# Nanobody Mutations at a Lysine-Rimmed Hydrophobic Site on Ferrous Iron Transport Protein A

## The site and the starting design

The most distinctive residue of this site is a lysine. It sits on a target helix, at the edge of a greasy patch built from leucine, isoleucine, valine and phenylalanine side chains. A binder must therefore satisfy a positive charge and cover a nonpolar surface at once. The target is ferrous iron transport protein A from Bacillota, a small protein associated with bacterial iron uptake; the chain used may be one domain of it.

The binder is a nanobody, and residues in both chains are numbered sequentially, not by an antibody scheme. Every structure and every outcome below was computed; nothing was measured in a laboratory.

Target sequence: MGRLRKRKGNAVAAEHKSLADSHVGDRGQISGFSTYEPKKIRKLMSLGIYPGLLIRLLQVFPAYVFQVGFTQFAVDREIAQEIQVTLTADRP

Starting nanobody sequence: QVQLQESGGGLVQAGGSLRLSCAASGRTSSIGVMGWFRQAPGKEREFVAAVIWSSGLTYYADSVKGRFTISRDNAKNTVFLQMNSLKPEDTAVYYCAGEDVDIIRLGAGLYEYWGKGTQVTVSS

Predicted structure:
């Protein structure tokens, strides 16, 4: 499916990507998970990682560190690739 | 069902070293993360260090970086915490914790598996 075309000007349309493809400082909302394993999805949600919640990427090396609400998590790239996000902040 | 057993705690002078061990038994094939928390008297339980089992990725609290090293022995389902340059503020009960998913939660919370804890006391 195609993504929205970028319009001329200073504004950028909302970006849909995995957390692993985001940059430190990026903020957005969790839009979903790319895994199909119901057990893994339930576990993510039990840890407080839900679609619709705000997420901020804090670090990418040596671990992906991100914040949801008041809780921080550290994961490898595989898990970060499974968290889908819609970026909402202006990027400099 | 997984059981975790800590060992290696004790009394040590500041500047000294200790090595903690945590052996996992039971249905250990489901473990995705193992690590360490600590709790000092009157304080909340805090994250110390953890390792993602499949990848070997480690993560440390800022207060212990450069002094503590987490490692694992895959053959024995055991993690170790080598604690060097110990300070009186490291005095705490150290708890081993485990989680079935490959996600390290940095705040205190409900990990699925906990050991009973081992006391570490660092005297000046």
């Amino acid at each position: 499916m195609g993504r929205l075309r970028k319009r001329k000007g200073n504004a950028v349309a909302a970006e849909h990507k995995s957390l692993a493809d985001s940059h430190v400082g990026d903020r957005g909302q969790i839009s979903g998970f790319s895994t199909y394993e119901p057990k893994k999805i339930r576990k993510l949600m039990s840890l407080g990682i839900y679609p619709g919640l705000l997420i901020r990427l804090l670090q990418v090396f040596p671990a992906y560190v991100f914040q949801v609400g008041f809780t921080q998590f550290a994961v490898d790239r595989e898990i970060a690739q499974e968290i889908q996000v819609t970026l909402t902040a202006d990027r400099p | 069902q997984v059981q975790l057993q800590e060992s290696g705690g004790g009394l040590v002078q500041a500047g000294g070293s200790l090595r903690l061990s945590c052996a996992a038994s039971g249905r250990t094939s489901s473990i995705g993360v193992m690590g360490w928390f600590r709790q000092a008297p009157g304080k909340e339980r805090e994250f110390v260090a953890a390792v993602i089992w499949s990848s070997g990725l480690t993560y440390y609290a800022d207060s212990v970086k450069g002094r503590f090293t987490i490692s694992r022995d895959n053959a024995k389902n055991t993690v170790f915490l080598q604690m060097n340059s110990l300070k009186p503020e490291d005095t705490a009960v150290y708890y081993c914790a485990g989680e079935d998913v490959d996600i390290i939660r940095l705040g205190a919370g409900l990990y699925e598996y906990w050991g009973k804890g081992t006391q570490v006391t660092v005297s000046s």

The lysine is target Lys43. In the starting model, binder Glu99 and Glu112, both in CDR3, formed salt bridges with it. Binder Ile103 filled the greasy patch, while the backbones of binder Ile104 and Leu106 hydrogen-bonded to those of target Ala74 and Gln72. CDR2 covered the neighboring surface through Ile52, Leu57 and Tyr59. Each trial below was compared with the baseline, meaning the best design so far.

## Trial 1: I52R + R105P

Within the binder, the I52R + R105P change was predicted not to alter its affinity for the target, so the baseline stayed as it was. Ile52 in CDR2 had rested on target Val75 and Asp76; Arg52 formed salt bridges with Asp76 and Glu78 and touched Ile79. In CDR3, Arg105 had covered Thr71 and Phe73, and Pro105 kept only Phe73. Glu99 and Glu112 lost their salt bridges with Lys43. The new charge pairs may simply have offset the lost ones.

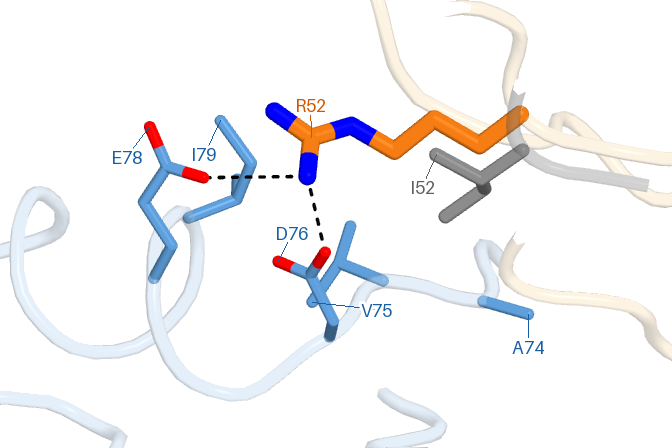
Close-up of I52R, with the old side chain gray, the new one orange and target residues Ala74, Val75, Asp76, Glu78 and Ile79 blue. The close-ups each come from a single predicted structure, whose polar contacts are dashed; the text follows the consensus of the predictions, so the two can differ.

## Trial 2: Y59S + I103S

Scoring of Y59S + I103S against the target placed it far below the baseline in predicted binding, and the baseline was kept. Tyr59 in CDR2 had lain against target Val65 and Ala74, while Ile103 in CDR3 had reached Leu44, Leu47, Phe73, Val75 and Ile79. With serine at both positions, the model no longer placed the binder with confidence. Small polar side chains probably could not replace that nonpolar contact, though the two changes were not separated.

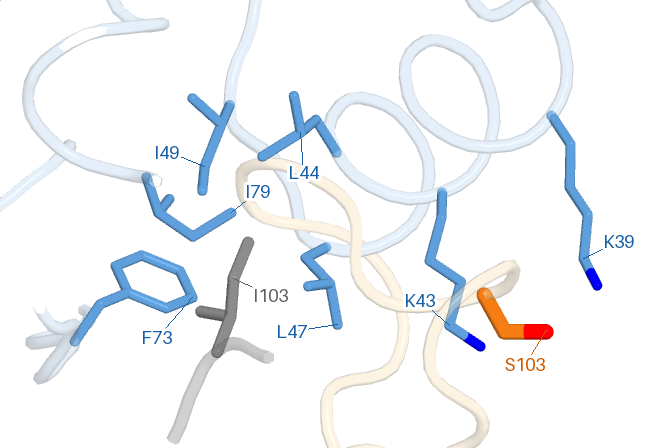
Close-up of I103S, laid onto the earlier design's pose, with target residues Lys39, Lys43, Leu44, Leu47, Ile49, Phe73 and Ile79.

## Trial 3: L57R + I103L

Predicted binding affinity following L57R + I103L turned out much lower, and neither mutation was carried forward. Leu57 in CDR2 had sat on target Ala63 and Asp76, and Ile103 had occupied the greasy patch. The variant had no reliable placement at the site. Arg57 would bring a charge to a partly nonpolar contact, while Leu103 kept the size of isoleucine but changed its branching. Either could have contributed.

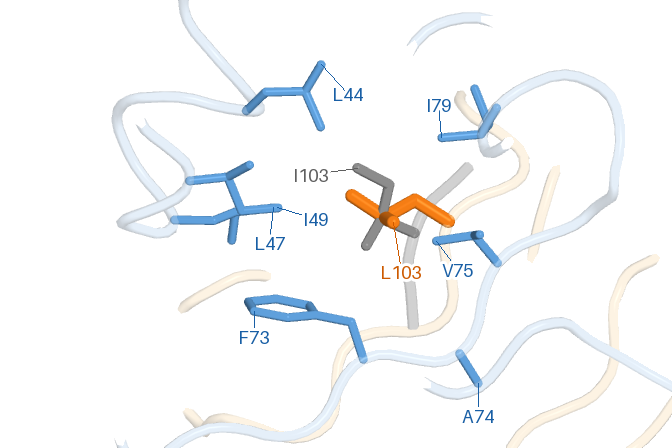
Close-up of I103L, with target residues Leu44, Leu47, Ile49, Phe73, Ala74, Val75 and Ile79.

## Trial 4: I52V + L106I

With I52V + L106I, binding to the target held steady, per model, and the baseline did not change. The shorter Val52 lost its steady contact with target Val75 and Asp76. In CDR3, Ile106 kept the backbone hydrogen bond to Gln72 and the contacts with Gln72 and Phe73, and added Ala74. Leu57 also gained Val75. Both replacements stayed nonpolar, which probably explains the small effect.

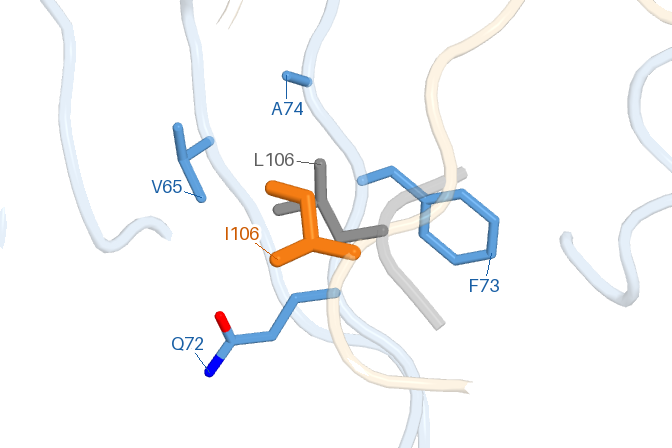
Close-up of L106I, with target residues Val65, Gln72, Phe73 and Ala74.

## Trial 5: S55H

Our model suggested that S55H hinders recognition of the target, and the baseline was retained. Ser55, in CDR2, had only grazed target Asp76. His55 hydrogen-bonded to Asp76 and rested against it, so local contact increased while predicted binding fell. The contacts do not explain this result.

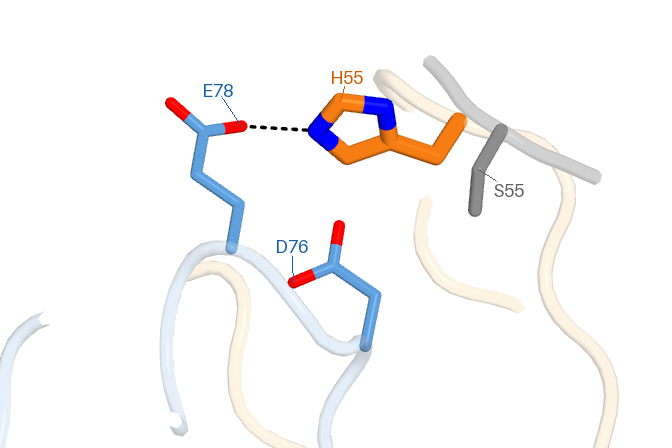
Close-up of S55H, with target residues Asp76 and Glu78.

## Trial 6: V101W

The flag on V101W was a large predicted loss of affinity, and the mutation was dropped. Val101 in CDR3 had made a compact contact with target Lys43. Trp101 spread over Lys39, Lys40 and Lys43, but binder Asp102 now lay close to target Asp76, a pairing of like charges. The bulky aromatic ring may have forced a less favorable arrangement despite its wider contact.

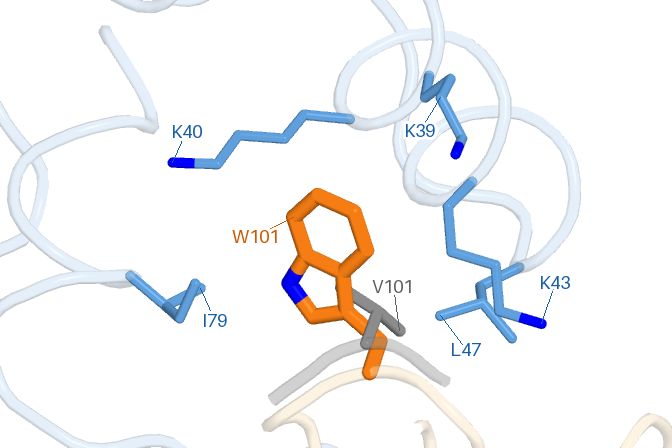
Close-up of V101W, with target residues Lys39, Lys40, Lys43, Leu47 and Ile79.

## Trial 7: I103L + L106F

Within the binder, the I103L + L106F change was predicted to decrease its affinity for the target sharply, and the baseline stood. Ile103 had filled the patch around target Leu47 and Phe73; Leu106 had contacted Gln72 and Phe73 and hydrogen-bonded to Gln72 through its backbone. Neither new side chain could be placed confidently. The changed branching at 103 and the larger aromatic at 106 may both have fitted poorly, but the trial cannot divide the blame.

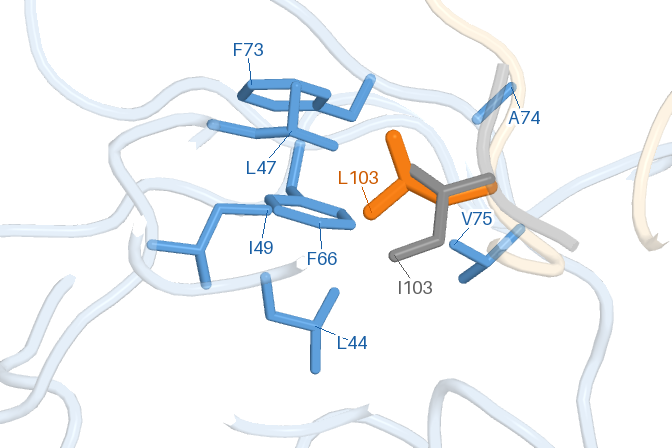
Close-up of I103L, with target residues Leu44, Leu47, Ile49, Phe66, Phe73, Ala74 and Val75.

## Trial 8: L110G

Scoring of L110G against the target placed it above the baseline in predicted binding, and it became the new baseline. Position 110, in CDR3, had no steady target contact before or after. Elsewhere, Leu57 gained target Val75, Val101 gained Leu47, and the backbone of Asp100 hydrogen-bonded to Lys43, while Glu99 and Glu112 lost their salt bridges with Lys43. These mixed contacts do not clearly explain the gain; glycine's flexibility may have helped the loop settle.

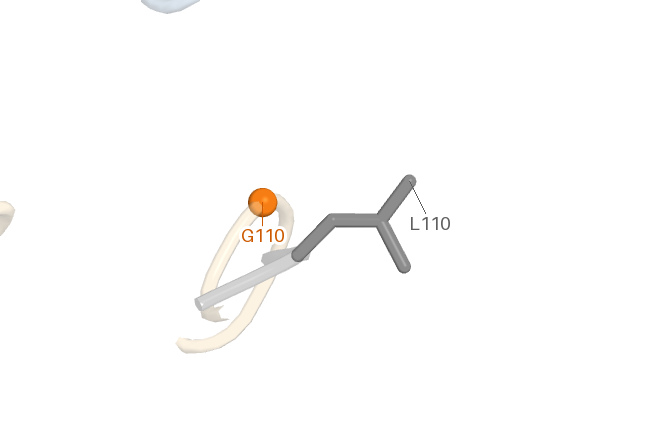
Close-up of L110G, where no target residue is close enough to be drawn.

## Trial 9: I104A + R105K

Predicted binding affinity following I104A + R105K turned out far lower, and the L110G baseline was kept. Ile104 had covered target Ala74 and shared a backbone hydrogen bond with it. Arg105 had contacted Thr71 and Phe73, with its side chain hydrogen-bonded to the backbone of Leu47. The variant lost its confident placement. Alanine offers much less nonpolar surface than isoleucine, a likely contributor, although the effect of Lys105 was not isolated.

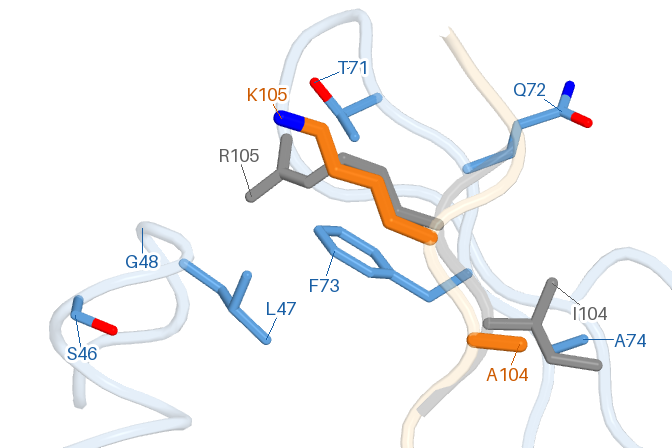
Close-up of R105K and I104A, with target residues Ser46, Leu47, Gly48, Thr71, Gln72, Phe73 and Ala74.

## Trial 10: G107N

With G107N, binding to the target held steady, per model, and the baseline was unchanged. Gly107 in CDR3 had made no steady contact. The side chain of Asn107 hydrogen-bonded to the backbone of target Gln72, and Tyr59 additionally reached Ala63. The new polar contact may merely have replaced hydrogen bonds with water, leaving little net benefit.

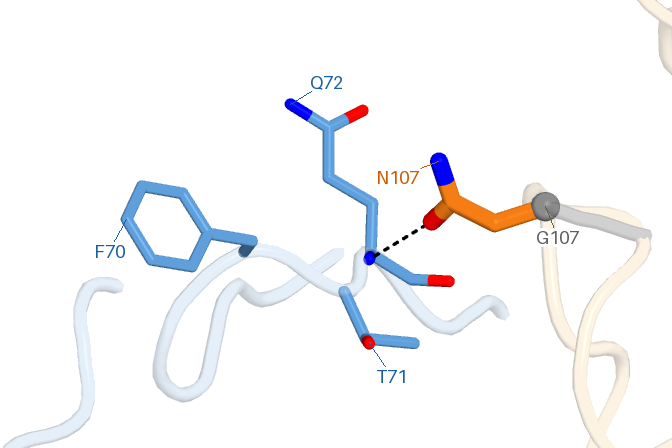
Close-up of G107N, with target residues Phe70, Thr71 and Gln72.

## Trial 11: S54R

Our model suggested that S54R does not affect recognition of the target, and the mutation was not adopted. Neither Ser54 nor Arg54, in CDR2, held a steady contact. Elsewhere, Glu112 regained its salt bridge with target Lys43 while Asp100 lost its backbone hydrogen bond to the same lysine. That exchange is consistent with no net change.

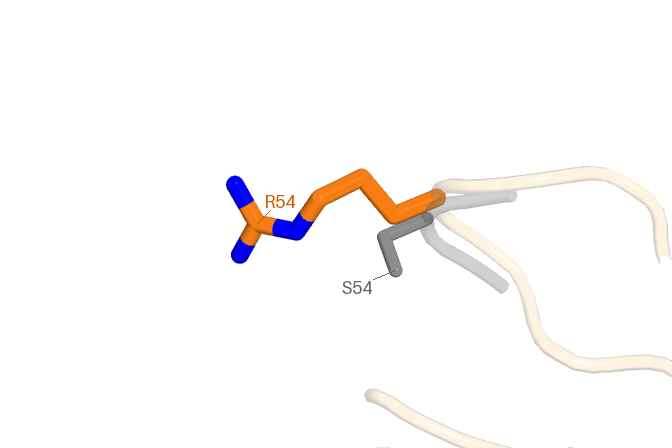
Close-up of S54R, where no target residue is close enough to be drawn.

## Trial 12: W53L + I103V

The flag on W53L + I103V was a predicted affinity gain, and both mutations joined L110G in the new baseline. Position 53, in CDR2, lacked a steady target contact before and after. Val103 kept target Leu47, Phe73 and Val75 but gave up Leu44 and Ile79. Glu99 gained Leu47 and Val101 gained Leu44, while the Asp100 backbone hydrogen bond to Lys43 disappeared. Valine is smaller than isoleucine but also branches next to the backbone, which may have suited the patch; the share due to Leu53 is unknown.

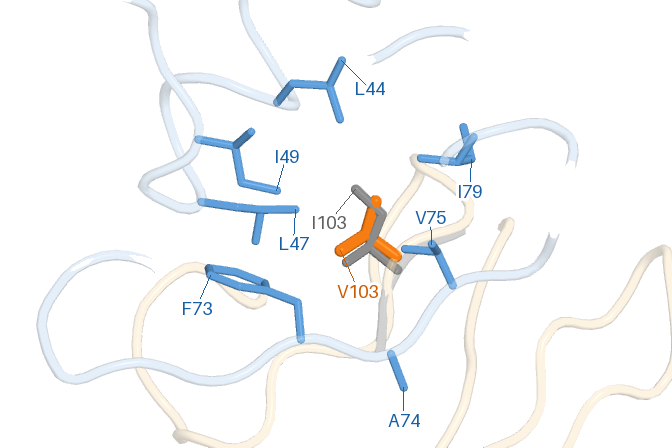
Close-up of I103V, with target residues Leu44, Leu47, Ile49, Phe73, Ala74, Val75 and Ile79.

## Trial 13: D100E + D102N

Within the binder, the D100E + D102N change was predicted not to alter its affinity for the target, and the baseline was retained. Asp100 in CDR3 had formed a salt bridge with target Lys43; Glu100 had no steady contact. Asp102 had touched Ile79 with its charge near Glu78, whereas neutral Asn102 only skimmed Val75, Asp76, Glu78 and Ile79. Ser55 also lost its hydrogen bond to Asp76. Relief of the like charges may have balanced the lost attractions.

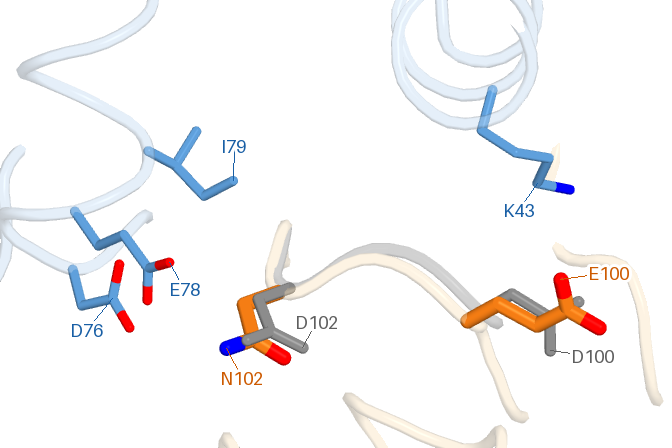
Close-up of D102N and D100E, with target residues Lys43, Asp76, Glu78 and Ile79.

## Trial 14: D100K + D102Y

Scoring of D100K + D102Y against the target placed it far below the baseline in predicted binding, and neither mutation was kept. The salt bridge from Asp100 to target Lys43 gave way to a glancing contact from Lys100. Tyr102 made only slight contact with Ile79, and Glu99 lost Leu47. Setting one lysine near another probably brought repulsion, though Tyr102 may also have contributed.

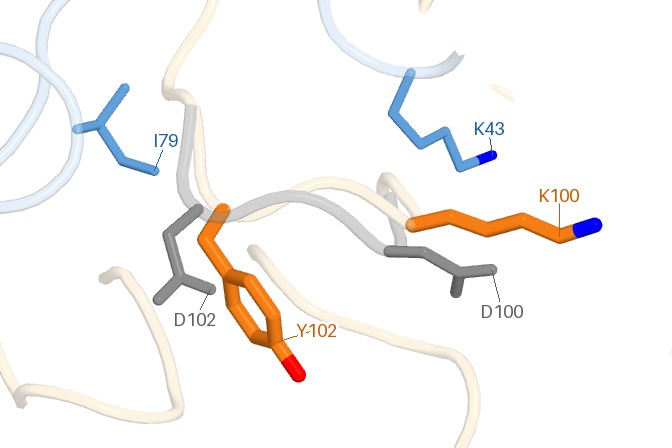
Close-up of D102Y and D100K, with target residues Lys43 and Ile79.

## Trial 15: E99L + D102E

Predicted binding affinity following E99L + D102E turned out higher, and both mutations entered the baseline. Leu99 kept the contact of Glu99 with target Leu47. Glu102 touched Val75 and Ile79 lightly, and the close like charge between Asp102 and Glu78 was no longer seen. Glu112 gained contact with Lys43, while Val101 lost Leu44. A nonpolar side chain against Leu47 is a plausible source of benefit, but the two mutations were not tested apart.

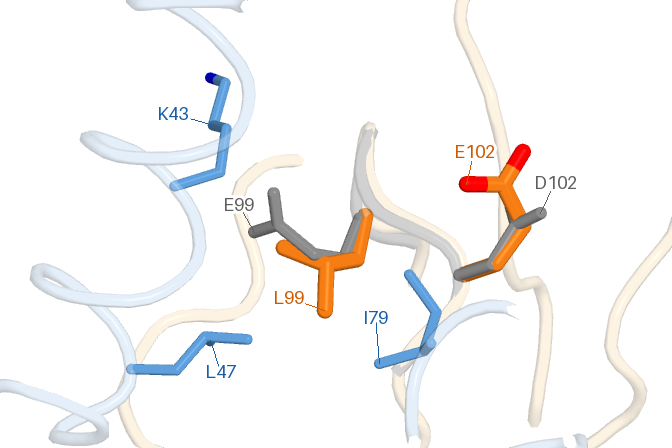
Close-up of D102E and E99L, with target residues Lys43, Leu47 and Ile79.

## Trial 16: I104D

With I104D, binding to the target dropped sharply, per model, and the baseline was unchanged. Ile104 had covered target Ala74 and shared a backbone hydrogen bond with it. Asp104 left the binder without a confident placement. As the only mutation, it ties the loss to this position, probably because a charged side chain suits a nonpolar contact poorly.

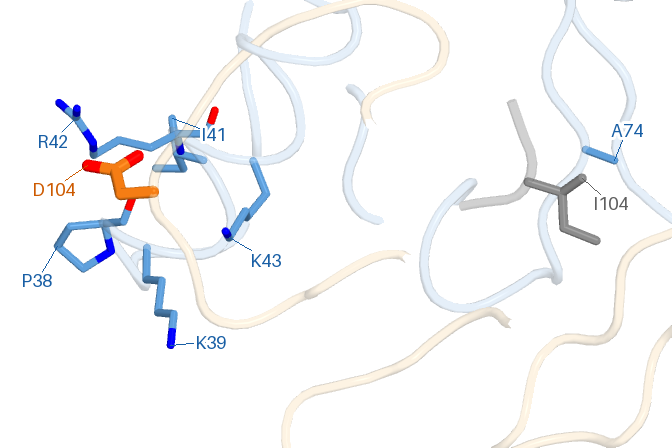
Close-up of I104D, laid onto the earlier design's pose, with target residues Pro38, Lys39, Ile41, Arg42, Lys43 and Ala74.

## Trial 17: D100G

Our model suggested that D100G does not affect recognition of the target, and the baseline remained in place. Asp100 had by then only skimmed target Lys43. Gly100 made a backbone hydrogen bond to that lysine, while Glu112 lost its contact there. One interaction with Lys43 may have substituted for another.

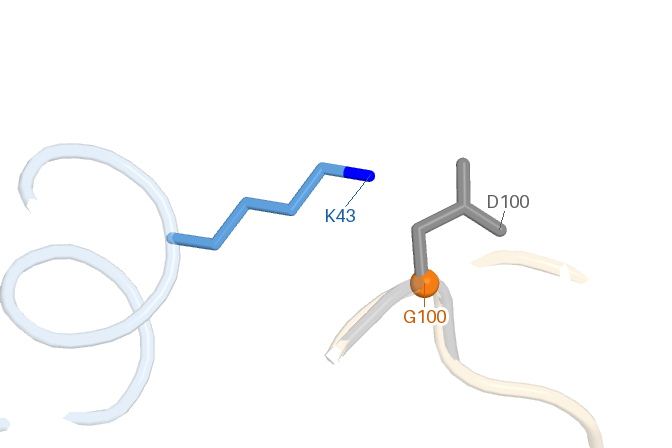
Close-up of D100G, with target residue Lys43.

## The final design

The overall best was the design from trial 15, carrying W53L + E99L + V103 in place of Ile103 + D102E + L110G. It was predicted to bind far better than the starting design, with a confidently modelled interface.

Final nanobody sequence: QVQLQESGGGLVQAGGSLRLSCAASGRTSSIGVMGWFRQAPGKEREFVAAVILSSGLTYYADSVKGRFTISRDNAKNTVFLQMNSLKPEDTAVYYCAGLDVEVIRLGAGGYEYWGKGTQVTVSS

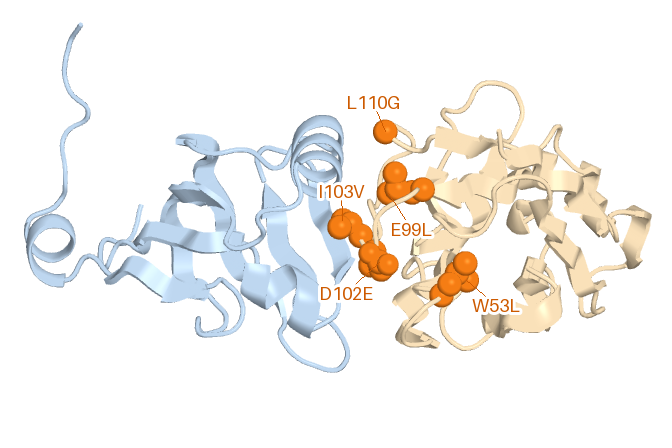
The whole final complex, with the target pale blue, the binder pale orange and the side chains that differ from the start shown as orange spheres.

## What this target wants from a binder

The predictions favor a nonpolar CDR3 core. Position 104 gave the clearest lesson: isoleucine against target Ala74 was favored, aspartate alone was strongly disfavored, and alanine failed alongside R105K. At 103, valine was favored over isoleucine when paired with W53L, while leucine and serine appeared only in failing pairs. Position 106 accepted leucine or isoleucine; phenylalanine failed, but together with I103L.

Around target Lys43, the predictions favor acidic or neutral neighbors over added positive charge. Glu112 supplied a salt bridge in the final model, and position 100 tolerated glutamate or glycine, whereas lysine failed beside D102Y. More salt bridges did not guarantee better predicted binding, since L110G improved it while losing two. Leucine at 99, facing target Leu47, was favored together with glutamate at 102.

Bulk needs care at the edges. Tryptophan at 101 and histidine at 55 were both disfavored on their own, despite added contacts, so the smaller valine and serine are the safer choices. In CDR2, Leu57 and Tyr59 cover nonpolar surface; arginine and serine there failed, though each was paired with a change at 103. Position 52 was more forgiving, accepting valine or arginine in paired trials. Arg105 contacts Leu47, Thr71 and Phe73 in the final model, but proline was tolerated there alongside I52R, so its importance remains uncertain. Finally, L110G shows that a residue without direct target contact can still matter to predicted binding.